# Mutating a minibinder against a Rhabditida pyridoxal-dependent decarboxylase domain protein

The target is a pyridoxal-dependent decarboxylase domain protein from Rhabditida.

Target sequence: MEGYRKQINMLMDHAAYFTQRIKETEGYEMVVDSPEFLNICFWYIPSKLRKLDPAEKKARLEKIAPKNKAKMKERGTTMVGYQPDKQRPNFFRMIISNQAITREDLDFLIKEIVDIGESL

Starting binder sequence: GPSFAEEVLAALDPEKIEKKAKSDDPEVRVLYRIAADMAEKLEKGEKPDEENIRAAQDIFNKSPTRSRETQIALFVIYLLLQKNGYDFFDDQ

Every structure and outcome here is a computed prediction, and none has been confirmed by experiment.

Trial 1. Here is the call for E6Y, in the binder's first helix: predicted binding is sharply down. Neither the glutamate nor the tyrosine holds a steady contact with the target, so the contacts do not explain the loss. Replacing a charged side chain with an aromatic ring may affect the binder's own helix. The starting binder remains the working design.

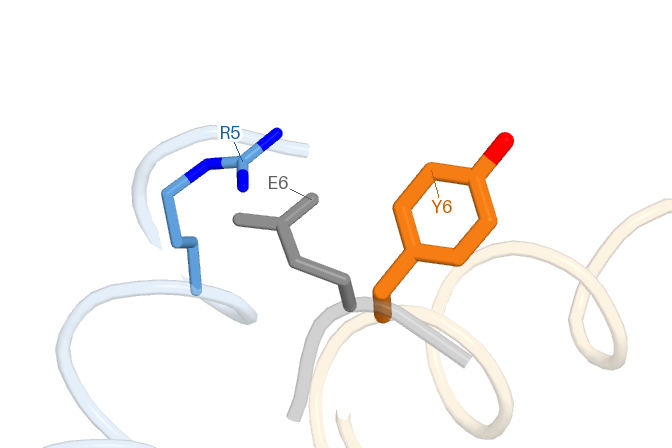
Binder mutation E6Y near target R5, with the old side chain in gray, the new one in orange and target residues in blue. Only one of the repeated predictions is pictured each time, with dashes for its possible hydrogen bonds; the text goes by what most predictions agree on, which may be fewer bonds.

Trial 2. Basically, F89V, in a loop near the binder's C-terminus, pushes predicted binding nowhere. The phenylalanine lies against target I95 and S97, while the shorter valine reaches only I95. This suggests that a modest hydrophobic group is enough here and that touching S97 adds little. The working design keeps F89.

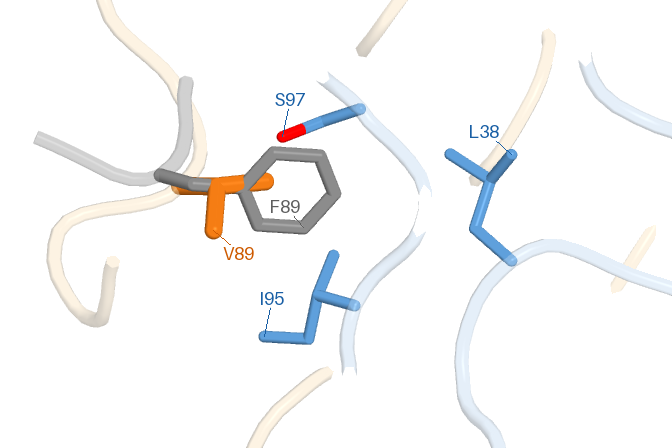
Binder mutation F89V with target L38, I95 and S97.

Trial 3. K83L, in the binder's fifth helix, greatly weakens predicted binding to the target. The lysine rests against target Y4, as its long chain and charged tip are well suited to do beside an aromatic ring. With leucine, the prediction yields no reliable placement, so there are no new contacts to compare and the cause stays uncertain. K83 is retained.

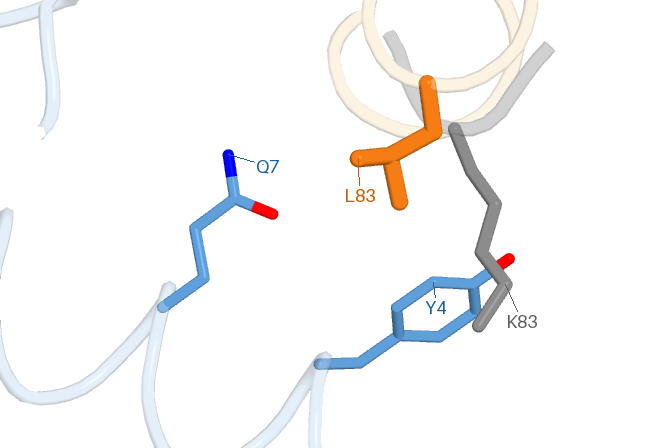
Binder mutation K83L with target Y4 and Q7.

Trial 4. Computationally, the binder carrying Y78N in its fifth helix binds less favorably than the working design. The tyrosine packs against target L11, L38 and S97 and hydrogen-bonds to the S97 backbone. Asparagine only grazes S97. Binder Q82 picks up a hydrogen bond to that backbone, and binder P64 meets target V31, but these apparently cannot replace a ring that covers hydrophobic surface while presenting a hydroxyl. Y78 stays.

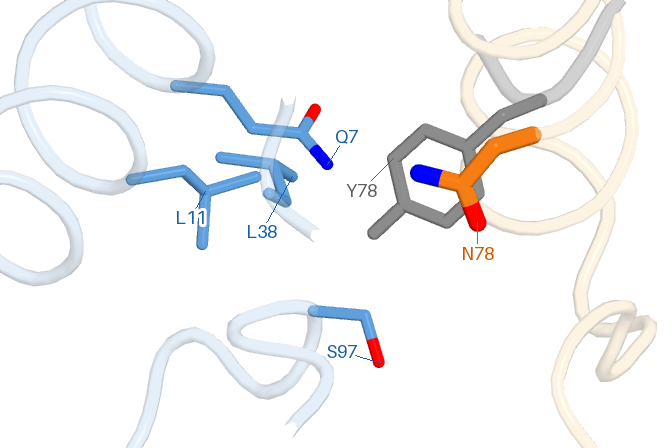
Binder mutation Y78N with target Q7, L11, L38 and S97.

Trial 5. Here is the call for N61L, in the binder's fourth helix: predicted binding is down. The asparagine hydrogen-bonds to target R93 and makes a backbone hydrogen bond with target Q83. Leucine merely leans on R93, and binder P64 loses touch with target F91. A hydrocarbon side chain is probably a poor substitute for an amide beside the arginine, and the mutation is dropped.

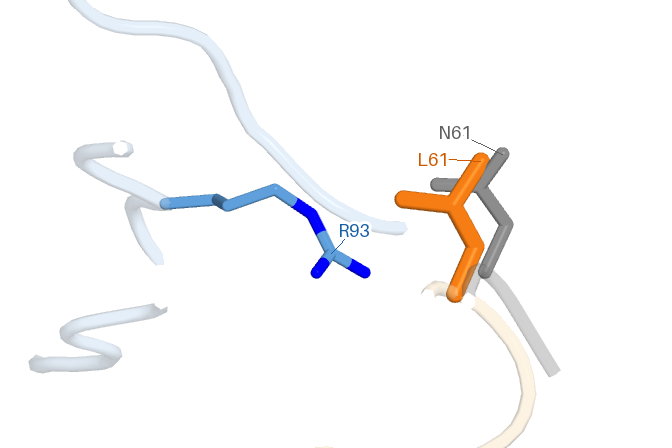
Binder mutation N61L with target R93.

Trial 6. Basically, L80A, in the binder's fifth helix, leaves predicted binding where it was. The leucine only brushes target Y4, and alanine has no lasting contact. Such a marginal touch seems to contribute little. The working design is unchanged.

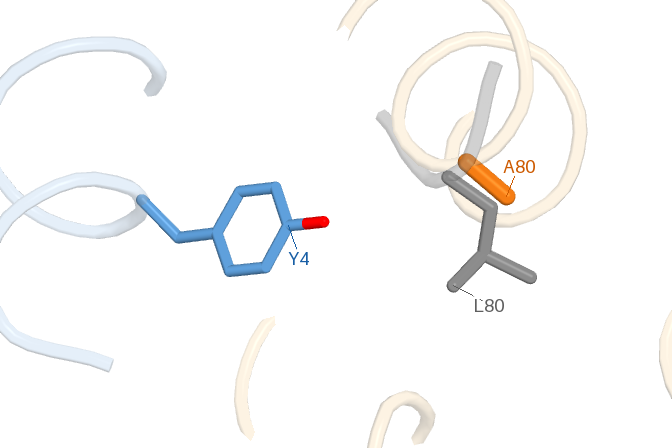
Binder mutation L80A with target Y4.

Trial 7. E6N/F60Y/L79M, spread over the binder's first, fourth and fifth helices, greatly weakens predicted binding. N6 gains a hydrogen bond to target R5. Y60 keeps the phenylalanine's contacts with target N39, R93 and I95 and adds F37, while M79 meets target Y4, Q7 and I8 just as leucine does. Binder L12, however, comes off target Y4. These changes do not account for so large a loss, and no single mutation can be blamed. None is carried forward.

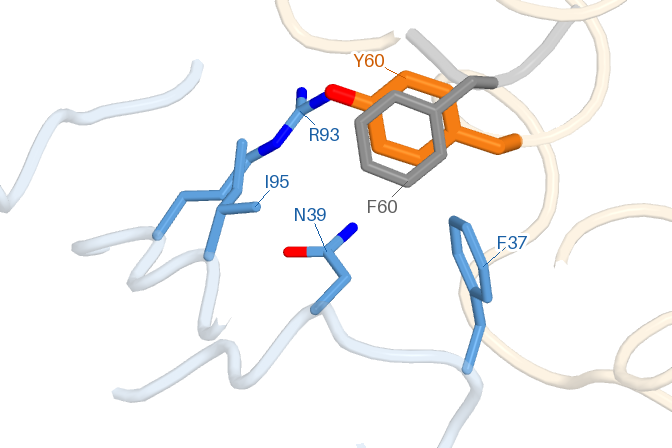
Binder mutation F60Y with target F37, N39, R93 and I95.

Trial 8. Computationally, the binder carrying E6D in its first helix binds unfavorably compared with the working design. Aspartate forms a salt bridge with target R5 that glutamate does not. Binder T65 also settles on target V32, while binder Y78 loses target L11. Tyrosine, asparagine and aspartate all favor helices less than glutamate does, so one possible reading is that position 6 matters more for the binder's helix than for reaching R5. E6 stays.

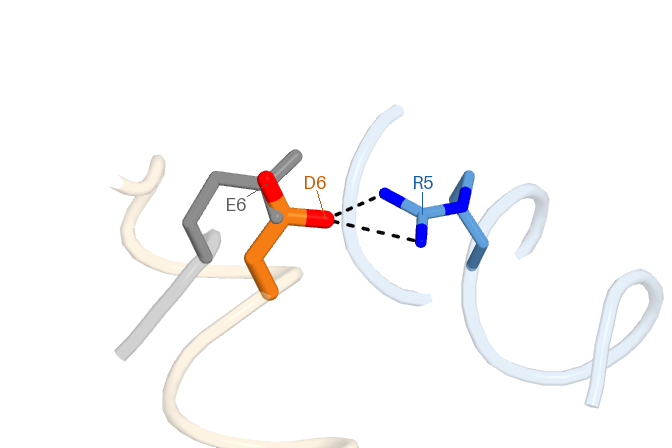
Binder mutation E6D with target R5.

Trial 9. Here is the call for L12F/T65Q/F75M: predicted binding is up. In the binder's first helix, F12 keeps the leucine's contact with target Y4 and extends to M1. In the loop after the fourth helix, Q65 packs against target V32, which threonine hardly reaches, and neighboring P64 gains target V31. In the fifth helix, flexible M75 keeps target I8, F37 and L38 but gives up M12. Longer reach at 12 and 65 may help, though the credit belongs to the set, and all three mutations enter the working design.

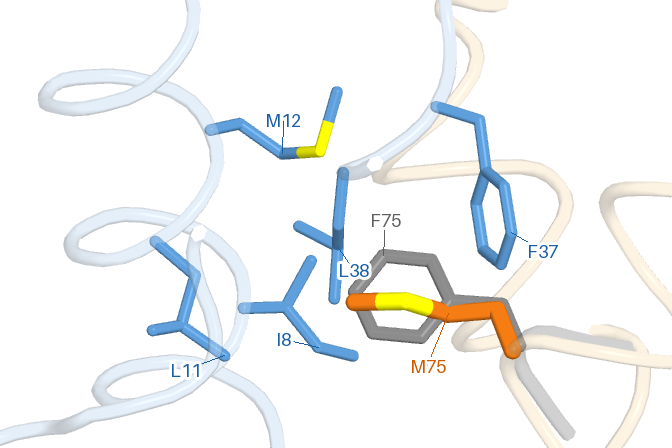
Binder mutation F75M with target I8, L11, M12, F37 and L38.

Trial 10. Basically, Q65N, in the same binder loop, pushes predicted binding downward. Asparagine keeps the amide but is one methylene shorter than glutamine. Like the original threonine, it scarcely reaches target V32, and binder P64 loses target V31 again. Length therefore seems to matter for engaging this target loop, and Q65 is kept.

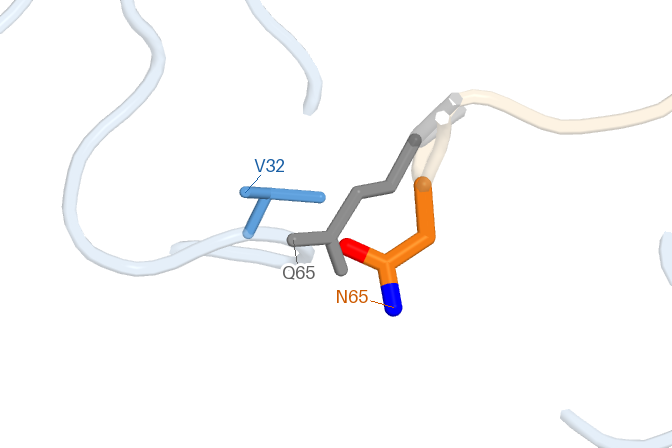
Binder mutation Q65N with target V32.

Trial 11. L79F, in the binder's fifth helix, weakens predicted binding to the target. Phenylalanine meets the same target residues as leucine: Y4, Q7 and I8. Around it, binder L74 loses target F37, M75 loses I8 and Y78 loses L38, although binder F89 gains F37. The bulkier ring plausibly disturbs how the whole helix sits. L79 remains.

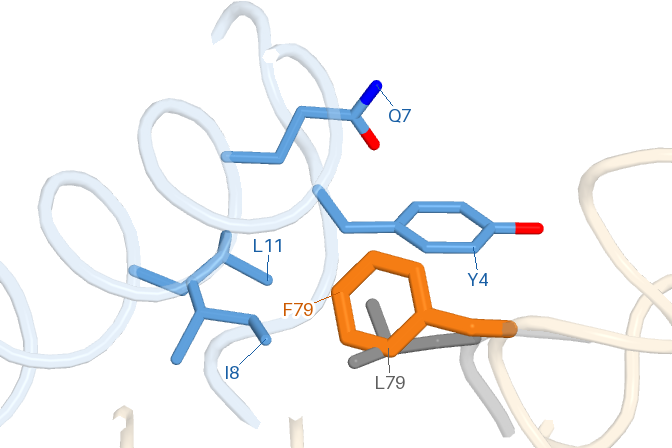
Binder mutation L79F with target Y4, Q7, I8 and L11.

Trial 12. Computationally, the binder carrying F89W in its C-terminal loop binds less well than the working design. Tryptophan keeps target I95 and S97 and adds F37, but binder Y78 loses target L38. Since valine is tolerated here, extra bulk seems to offer nothing and may crowd Y78. The mutation is dropped.

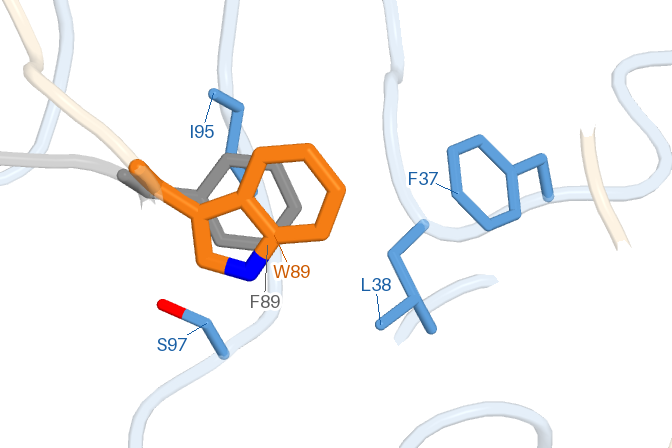
Binder mutation F89W with target L38, F37, I95 and S97.

Trial 13. Here is the call for R66P, in the loop between the binder's fourth and fifth helices: predicted binding is up. Arginine has no steady partner, and proline only skims target F37 and N39. Next door, however, binder Q65 gains a hydrogen bond to the backbone of target S34 and packs against P35, while binder F4 reaches target I8. In exchange, binder L9 loses target I8, P64 loses F91, and R68 loses its salt bridge to E36. Proline restricts the backbone, so it may hold the loop in a shape that suits the target. R66P joins the working design.

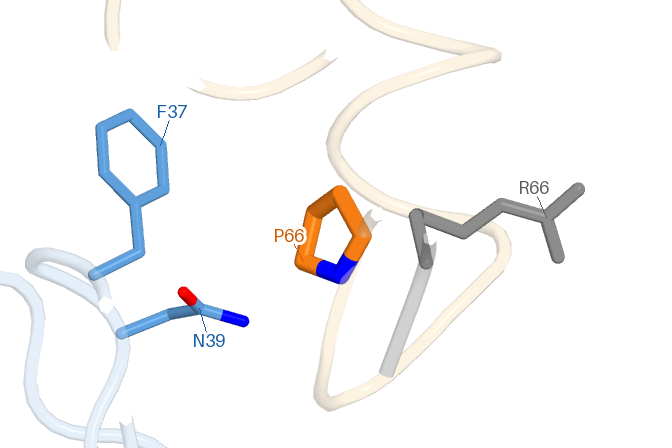
Binder mutation R66P with target F37 and N39.

Trial 14. Basically, Q71M, in the binder's fifth helix, makes no real difference to predicted binding. Both side chains lie against target E36 and F37. They are similar in length, so reach may count for more than polarity here. The working design keeps Q71.

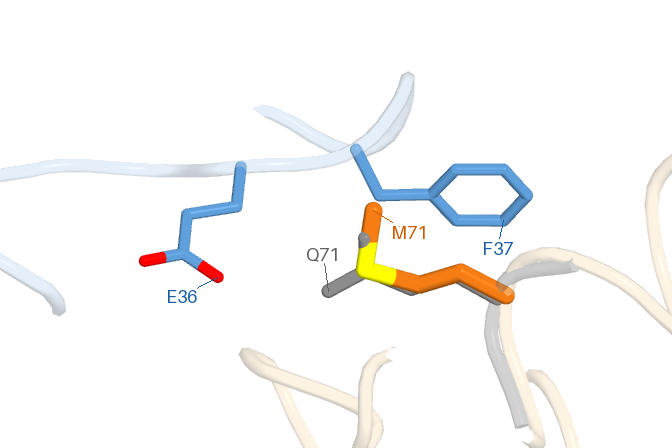
Binder mutation Q71M with target E36 and F37.

Trial 15. L79I, in the binder's fifth helix, greatly weakens predicted binding. Both isomers touch target Y4 and I8, but the surroundings shift. Binder F4 and A5 lose target I8, and Q65 loses its hydrogen bond to the S34 backbone, while the L9, P64 and R68 contacts given up in trial 13 return. Isoleucine branches closer to the backbone than leucine does. Taken with L79F, this suggests that the site demands a particular shape as well as a hydrophobic group. L79 stays.

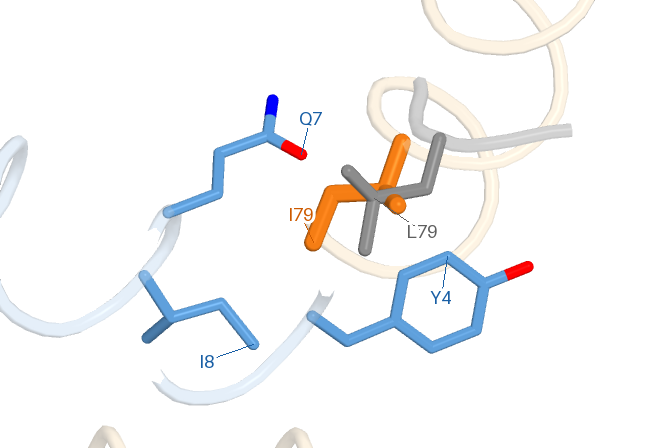
Binder mutation L79I with target Y4, Q7 and I8.

Trial 16. Computationally, the binder carrying A5E in its first helix binds unfavorably compared with the working design. Alanine touches only target I8. Glutamate keeps that contact, forms a salt bridge with target R5 and hydrogen-bonds to target N9. Binder L9, L79 and K83 also gain target I8, Q7 and Y4, respectively. Yet binder F4 loses I8, and Q65 loses both S34 and P35. The longer side chain may shift the binder at a cost that its polar contacts do not repay, and A5 is retained.

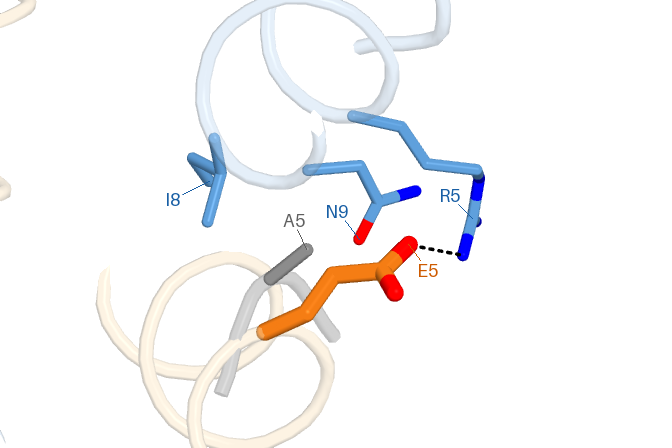
Binder mutation A5E with target R5, I8 and N9.

Trial 17. Here is the call for S63P, in the loop after the binder's fourth helix: predicted binding is far down. Serine and proline each make only glancing contact with target N39. Binder F4 and M75 lose target I8 and Q65 loses its bond to S34, although L9, L79 and K83 make the same gains as in trial 16. Proline lacks a backbone NH and may force an unsuitable turn here, even though it is favored at position 66. S63 stays.

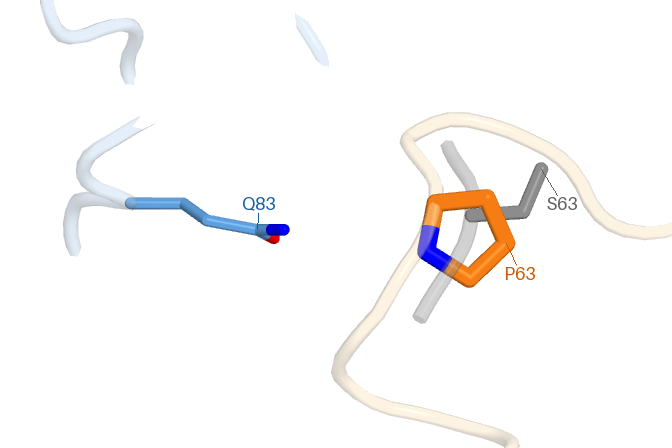
Binder mutation S63P with target Q83.

Trial 18. Basically, P64I, in that same binder loop, pushes predicted binding upward. Isoleucine keeps the proline's contacts with target V31 and V32 and its backbone hydrogen bond to N39, and it trades C41 for F91. Binder S63 now makes backbone hydrogen bonds with target N39 and R93, and P66 settles against target F37. Binder F60 stops packing on R93, and N61 loses its bonds to Q83 and R93. A larger hydrophobic side chain on a freer backbone probably fits this patch better. P64I enters the working design.

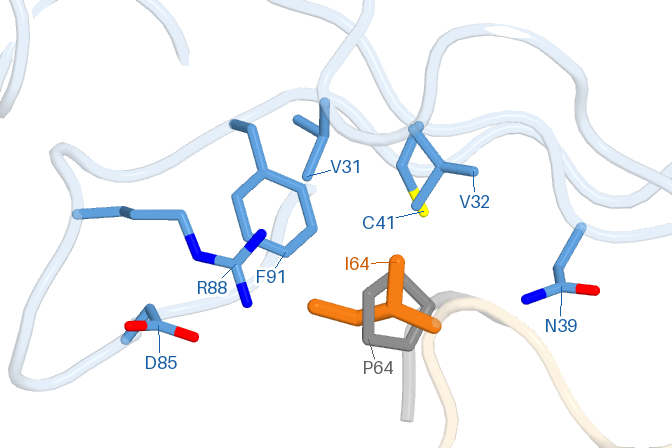
Binder mutation P64I with target V31, V32, N39, C41, D85, R88 and F91.

The best design overall carries L12F/P64I/T65Q/R66P/F75M. It is predicted to bind far better than the starting binder, and its interface is modelled with confidence.

Final binder sequence: GPSFAEEVLAAFDPEKIEKKAKSDDPEVRVLYRIAADMAEKLEKGEKPDEENIRAAQDIFNKSIQPSRETQIALMVIYLLLQKNGYDFFDDQ

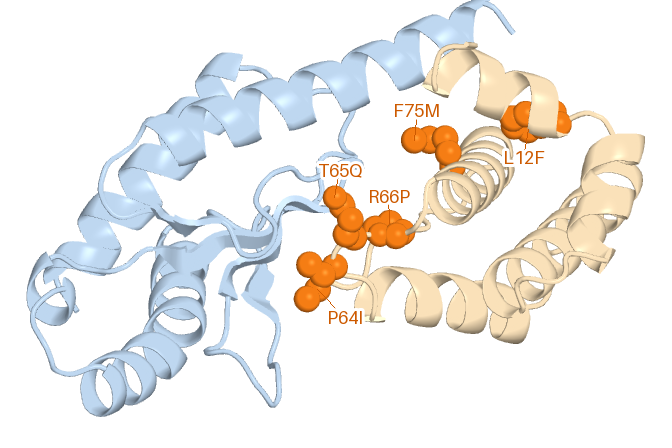
The whole final complex, with the target in pale blue, the binder in pale orange and the side chains that differ from the start as orange spheres.

The predictions favor close hydrophobic packing on the target helix bearing Y4, I8, L11 and M12, and on target F37 and L38. Binder F4, A5, V8, L9 and F12 cover one side of this surface, with M75, Y78 and L79 on the other. Position 79 prefers leucine, position 78 favors tyrosine over a small amide, and position 5 does better with alanine than glutamate. F12 and M75 are supported only as part of a joint mutation.

Against the target's V31 to N39 stretch and the neighboring strands, the predictions favor a well-shaped binder loop. That means serine at 63 for backbone hydrogen bonding, isoleucine at 64 for target V31, V32 and F91, a long amide at 65, and proline at 66. Binder F60 and F89 cover target I95, and binder Q82 hydrogen-bonds to target Q7. Positions 71, 80 and 89 tolerate methionine, alanine and valine, respectively.

The predictions argue against proline at 63, phenylalanine or isoleucine at 79, tryptophan at 89, leucine at 61 or 83, and the replacements tried for E6. They also give no reason to chase a salt bridge with target R5, since both mutations that form one lose packing elsewhere and lower predicted binding.